# Designing a minibinder against YcnE

The target is the putative monooxygenase YcnE from Trichococcus.

Target sequence: MIVINAEFNIMPEQKQQFLNEISELIQASKQEEGCLSYQLYEAITDENNFVMVEKWENPQAIELHNATSHLQNFAKKVPDYSRDAPKITVSFVKE

Starting binder sequence: RKVFSKEEAKEALRNNSEFLEEAESEEELEERISLLASIFVVMGLVEAENAEEAVKKFLKEVFQ

All structures and binding effects here are computed predictions, not experimental measurements.

## 1. K2I, F19Y and L36K

The first design mutates binder K2, which contacts target P79; F19, which lies along target V90, S91 and F92; and L36, which also meets V90. In this binder, K2I, F19Y and L36K are predicted to reduce binding sharply. No reliable bound structure emerges to explain why, though placing a charged lysine against a hydrophobic valine may be costly. The starting binder remains the parent sequence.

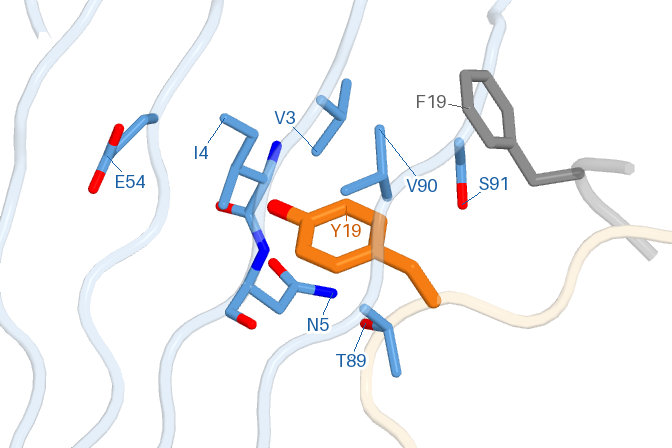
F19Y, overlaid on the parent's pose near target T89, V90 and S91, with the old side chain gray, the new one orange and target residues blue. The close-ups each come from a single predicted structure, whose polar contacts are dashed; the text follows the consensus of the predictions, so the two can differ.

## 2. F4W and F19W

Two binder phenylalanines become tryptophans: F4, in a loop against target A85, and F19, on helix 1 beside target V90 to F92. The model says the pair weakens the interface. W4 spreads across target V78, P79 and D84 to P86, while W19 hydrogen-bonds to the V90 backbone but leaves S91. These contacts do not readily explain the loss.

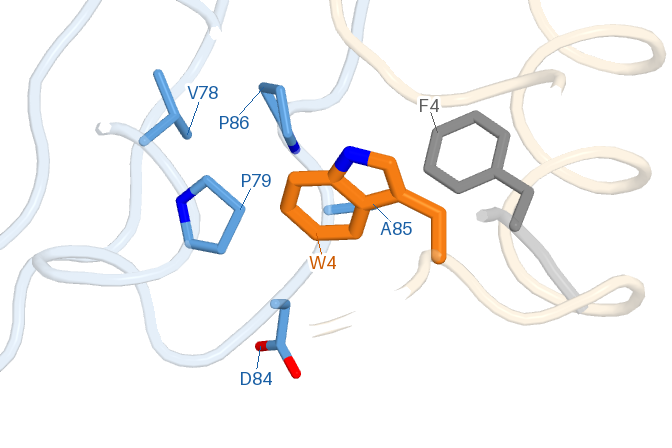
F4W beside target V78, P79, D84, A85 and P86.

## 3. F19D and L35F

Binder F19, on the target's V90 to F92 strand, changes along with L35, which reaches from helix 2 to target P59 and I62. Within the binder, F19D and L35F greatly decrease predicted affinity. F35 gains neighbors, but D19 keeps only target S91, and binder S38 loses its hydrogen bond to target N66. A short, charged aspartate is probably poor cover for the hydrophobic V90 and F92.

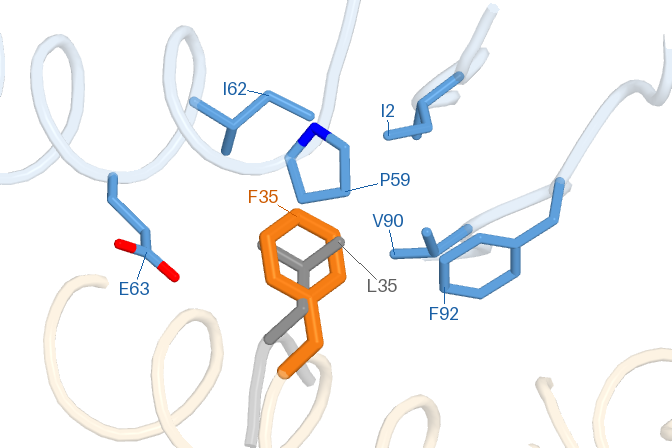
L35F among target I2, P59, I62, V90 and F92.

## 4. N15D and F19Y

Both mutations sit on helix 1, where binder N15 grazes target I88 and T89, and F19 covers V90 to F92. In this binder, N15D and F19Y boost predicted binding, making this the new parent sequence. Y19 keeps the phenylalanine's contacts, and D15 meets target K87. An acid beside that lysine may help, although neither mutation is tested alone.

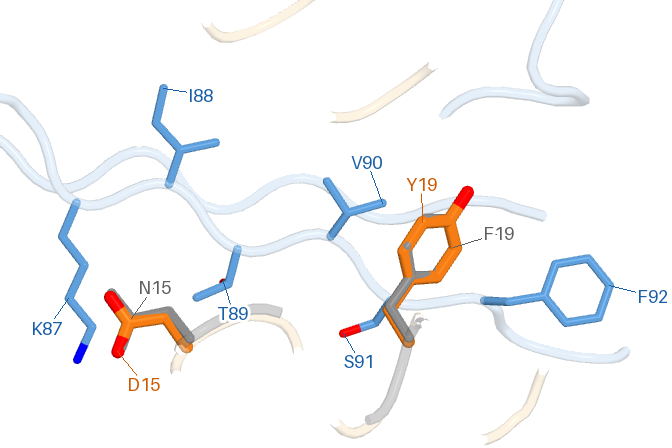
N15D and F19Y along the target strand from K87 to F92.

## 5. L35N and F40Y

On helix 2, binder L35 rests against target P59 and I62, while F40 only brushes target I88. The model says L35N and F40Y weaken the interface severely. Y40 stays peripheral, and N35 hydrogen-bonds to target E63 and the P59 backbone. Those bonds probably fail to repay the lost hydrophobic contact with I62.

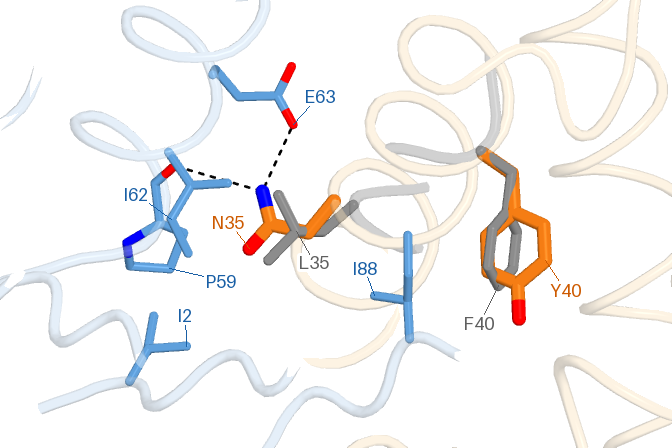
L35N and F40Y with target P59, I62, E63 and I88.

## 6. F4L and R32Y

Binder F4 contacts target A85, and R32, on helix 2, skims target F92. Within the binder, the F4L and R32Y changes lower expected affinity substantially. Y32 settles against target V90 and F92 and bonds to the V90 backbone, but L4 hardly reaches A85. Losing the ring at position 4 may outweigh the tyrosine's gains.

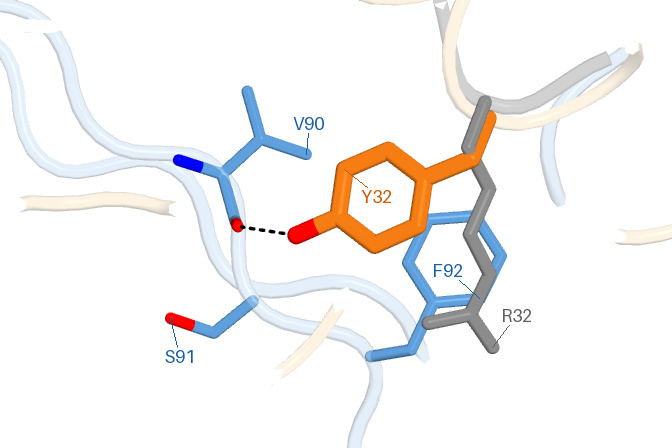
R32Y beside target V90, S91 and F92.

## 7. K2R and R32E

Both binder residues are marginal in the parent sequence, K2 near target P79 and R83, and R32 near F92. In this binder, K2R and R32E reduce computed binding by a wide margin. R2 now contacts P79 and E32 contacts F92, but binder Y19 loses target V90 and F92. That loosening on helix 1 could explain the drop.

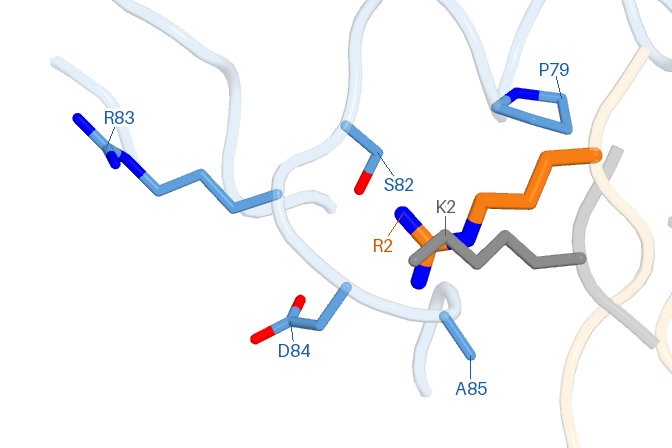
K2R near target P79 and S82 to A85, with the parent overlaid on the new pose.

## 8. L36F and L45A

Binder L36 sits against target V90, and the loop residue L45 against target A85 and P86. According to the model, L36F and L45A greatly weaken the interface. F36 adds target F92, A45 makes no lasting contact, and the binder shifts, breaking the hydrogen bonds from its N16 to the target backbone. Extra bulk at one site, lost support at the other, or both may unseat it.

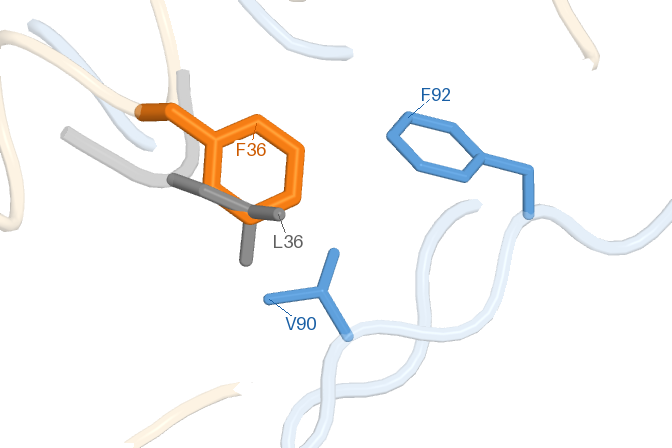
L36F next to target V90 and F92.

## 9. Y19M, F40V and V42H

Binder Y19 covers target V90 to F92, F40 grazes I88, and V42 on helix 2 meets N66 and L71. Within the binder, these three changes decrease predicted affinity. M19 loses target S91, V40 falls out of contact, and H42 trades target L71 for Q72. Binder M43 also leaves target I88, so poorer hydrophobic packing is a plausible cause.

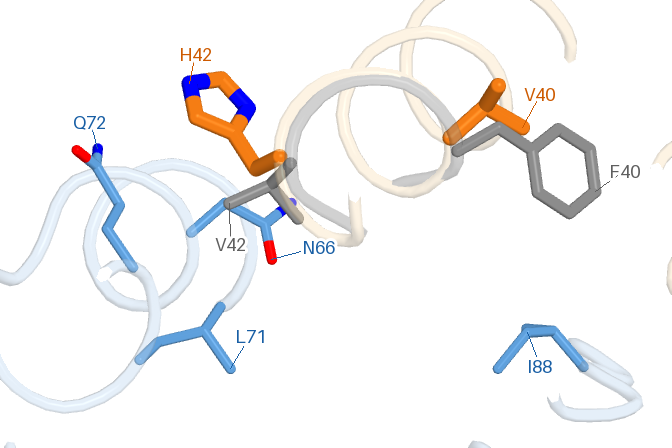
V42H and F40V with target N66, L71, Q72 and I88.

## 10. F4W and M43W

Binder F4 touches target A85, while M43 on helix 2 touches target A75 and I88. In this binder, F4W and M43W are expected to boost binding, and both enter the parent sequence.

W4 spans target P79 and R83 to P86. W43 nestles among target F8, L71, F74, A75, V78, P86 and I88, a hydrophobic pocket that a broad indole ring likely fills better than methionine. Since F4W also appears in the weaker design 2, M43W is a tempting explanation, but its effect is not isolated.

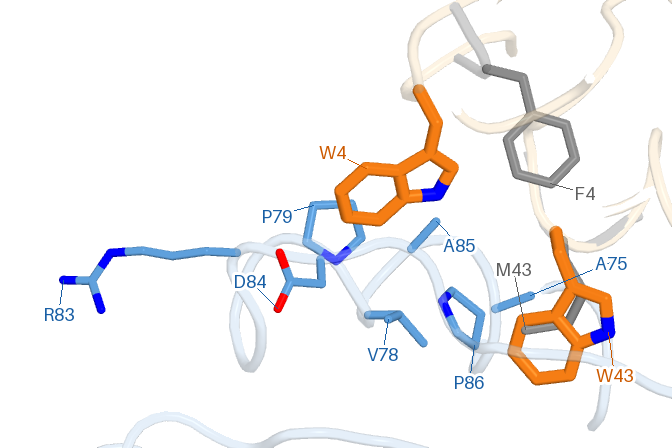
M43W and F4W with target A75, V78, P79 and R83 to P86.

## 11. V3T, E8R and R32Y

Binder V3 contacts target P79, and R32 contacts F92. Binder E8, on helix 1, touches target A85 and lies near the like-charged D84. The model says V3T, E8R and R32Y leave the interface much weaker. R8 forms a salt bridge with D84 and Y32 stays on F92, but T3 lets go of P79 and binder S38 loses a hydrogen bond to target E63. Better charge pairing apparently cannot compensate.

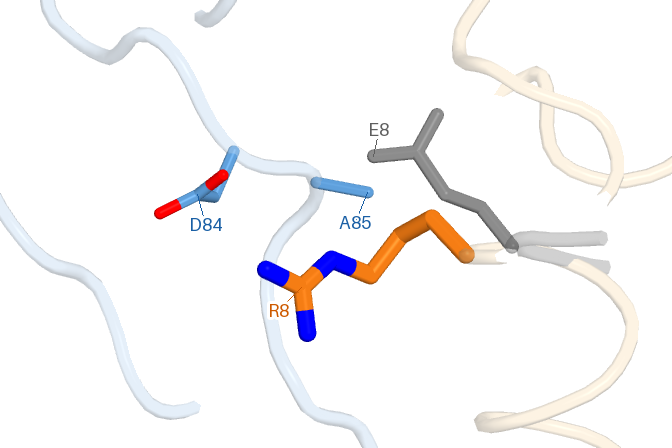
E8R beside target D84 and A85.

## 12. E18Q, S38R and L45F

Binder E18 on helix 1 has no stable target contact, S38 on helix 2 hydrogen-bonds to target E63 and N66, and L45 now only brushes A85. Within the binder, E18Q, S38R and L45F increase modelled affinity, and all three join the parent sequence.

Q18 stays off the interface, R38 gives up the serine's bonds and just grazes N66, and F45 lies against target A85 and P86. Binder E8 is also no longer close to target D84. The added packing and eased repulsion may together account for the gain.

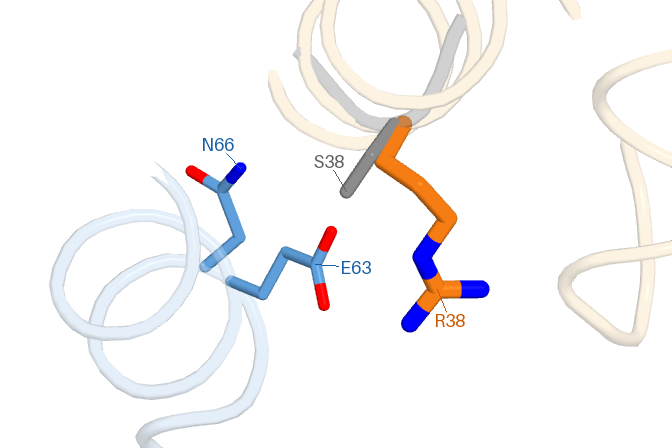
S38R near target E63 and N66.

## 13. W4F, E24D and R32L

Binder W4 covers target P79 and D84 to P86, the loop residue E24 forms a salt bridge with target K94, and R32 skims F92. In this binder, W4F, E24D and R32L cut predicted binding steeply. D24 keeps the bridge and L32 contacts F92, but F4 misses D84 and binder E8 leaves target A85. Thinner coverage of that loop may contribute, though the contact changes look modest for such a loss.

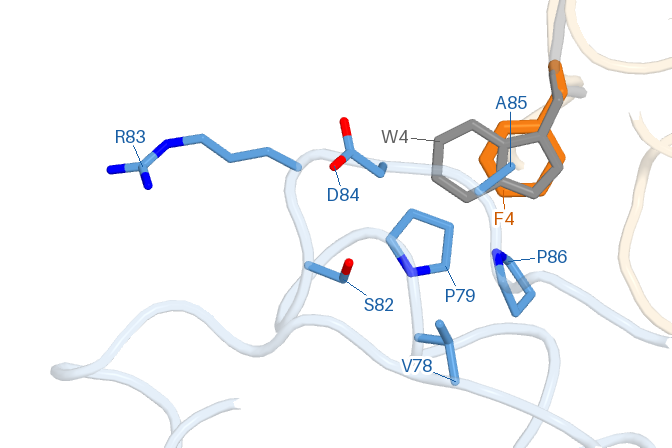
W4F beside target V78, P79 and S82 to P86.

## 14. R1H and W4V

Binder R1 lightly touches target K76, while W4 lies across target P79 and D84 to P86. The model says R1H and W4V weaken the interface drastically. Neither new residue holds a contact, and the binder changes position. Valine is probably too small to replace the tryptophan's broad surface.

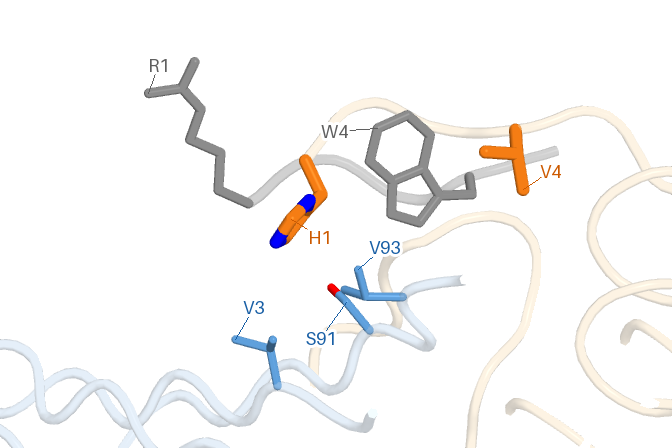
W4V and R1H with target V3, S91 and V93, the parent overlaid on the new pose.

## 15. R1E, N16H and E24Q

Binder N16 on helix 1 touches target T89 and hydrogen-bonds to the backbone of I88 and V90. Binder R1 grazes target K76, and E24 pairs with K94. Within the binder, these changes strongly decrease computed affinity. H16 keeps the I88 bond but not the V90 bond, E1 and Q24 disengage, and binder D15 leaves target K87. The combined loss of polar anchors is the likely cost.

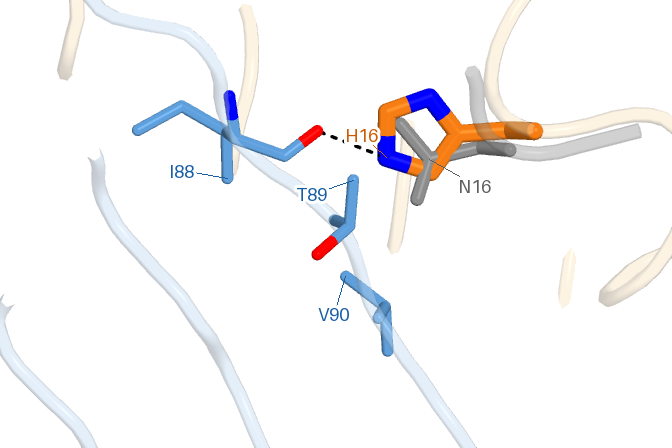
N16H against target I88, T89 and V90.

## 16. W4F, D15N and Y19F

Three binder residues revert to their starting identities: W4 on target P79 and D84 to P86, D15 on K87, and Y19 on V90 to F92. In this binder, the reversions are predicted to reduce binding heavily. The binder moves, all three positions lose contact, and its N16 no longer bonds to the target backbone. The replaced residues may jointly hold the binder in place.

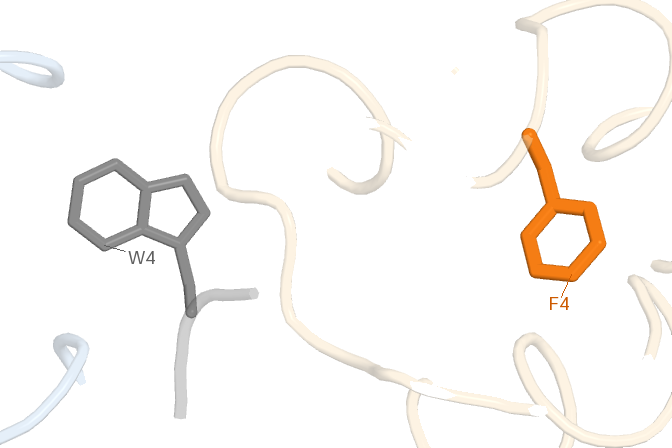
W4F, with the parent overlaid on the new pose and no target residue near enough to draw.

## What YcnE wants from a binder

Design 12 is the best overall, with a confidently modelled interface and far better predicted binding than the start. It carries F4W, N15D, E18Q, F19Y, S38R, M43W and L45F.

Final binder sequence: RKVWSKEEAKEALRDNSQYLEEAESEEELEERISLLARIFVVWGFVEAENAEEAVKKFLKEVFQ

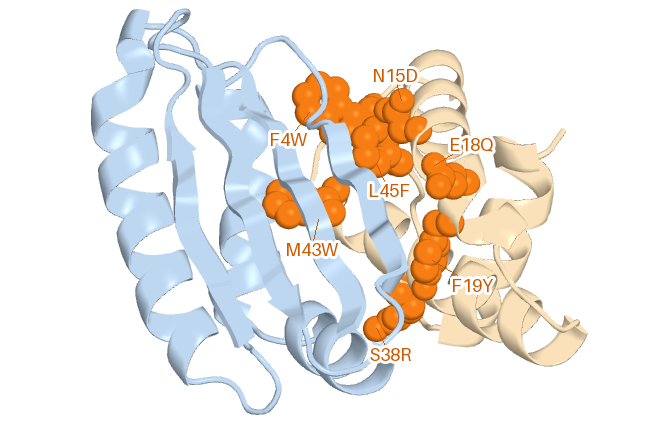
The final complex, with the target pale blue, the binder pale orange and side chains that differ from the start as orange spheres.

Because every design combines mutations, preferences at single positions are inferences. The predictions favor large aromatics around the target's D84 to P86 loop: binder W4 and F45 on the loop, and W43 in the adjoining hydrophobic pocket. Along target K87 to K94, they favor binder D15 beside K87, N16 bonding to the backbone, Y19 over V90 to F92, and an acid at position 24 facing K94. On helix 2, they favor keeping the aliphatic L35, L36 and V42 against target I62, V90 and L71, respectively.

The predictions disfavor designs that shrink binder position 4 or 45, replace N16 or Y19, or put polar or bulkier residues at 35, 36 or 42. Every design that replaces binder R32 also fares much worse, though its light contact does not explain why. A new hydrogen bond or salt bridge appears to be a poor trade when hydrophobic packing is lost along the way.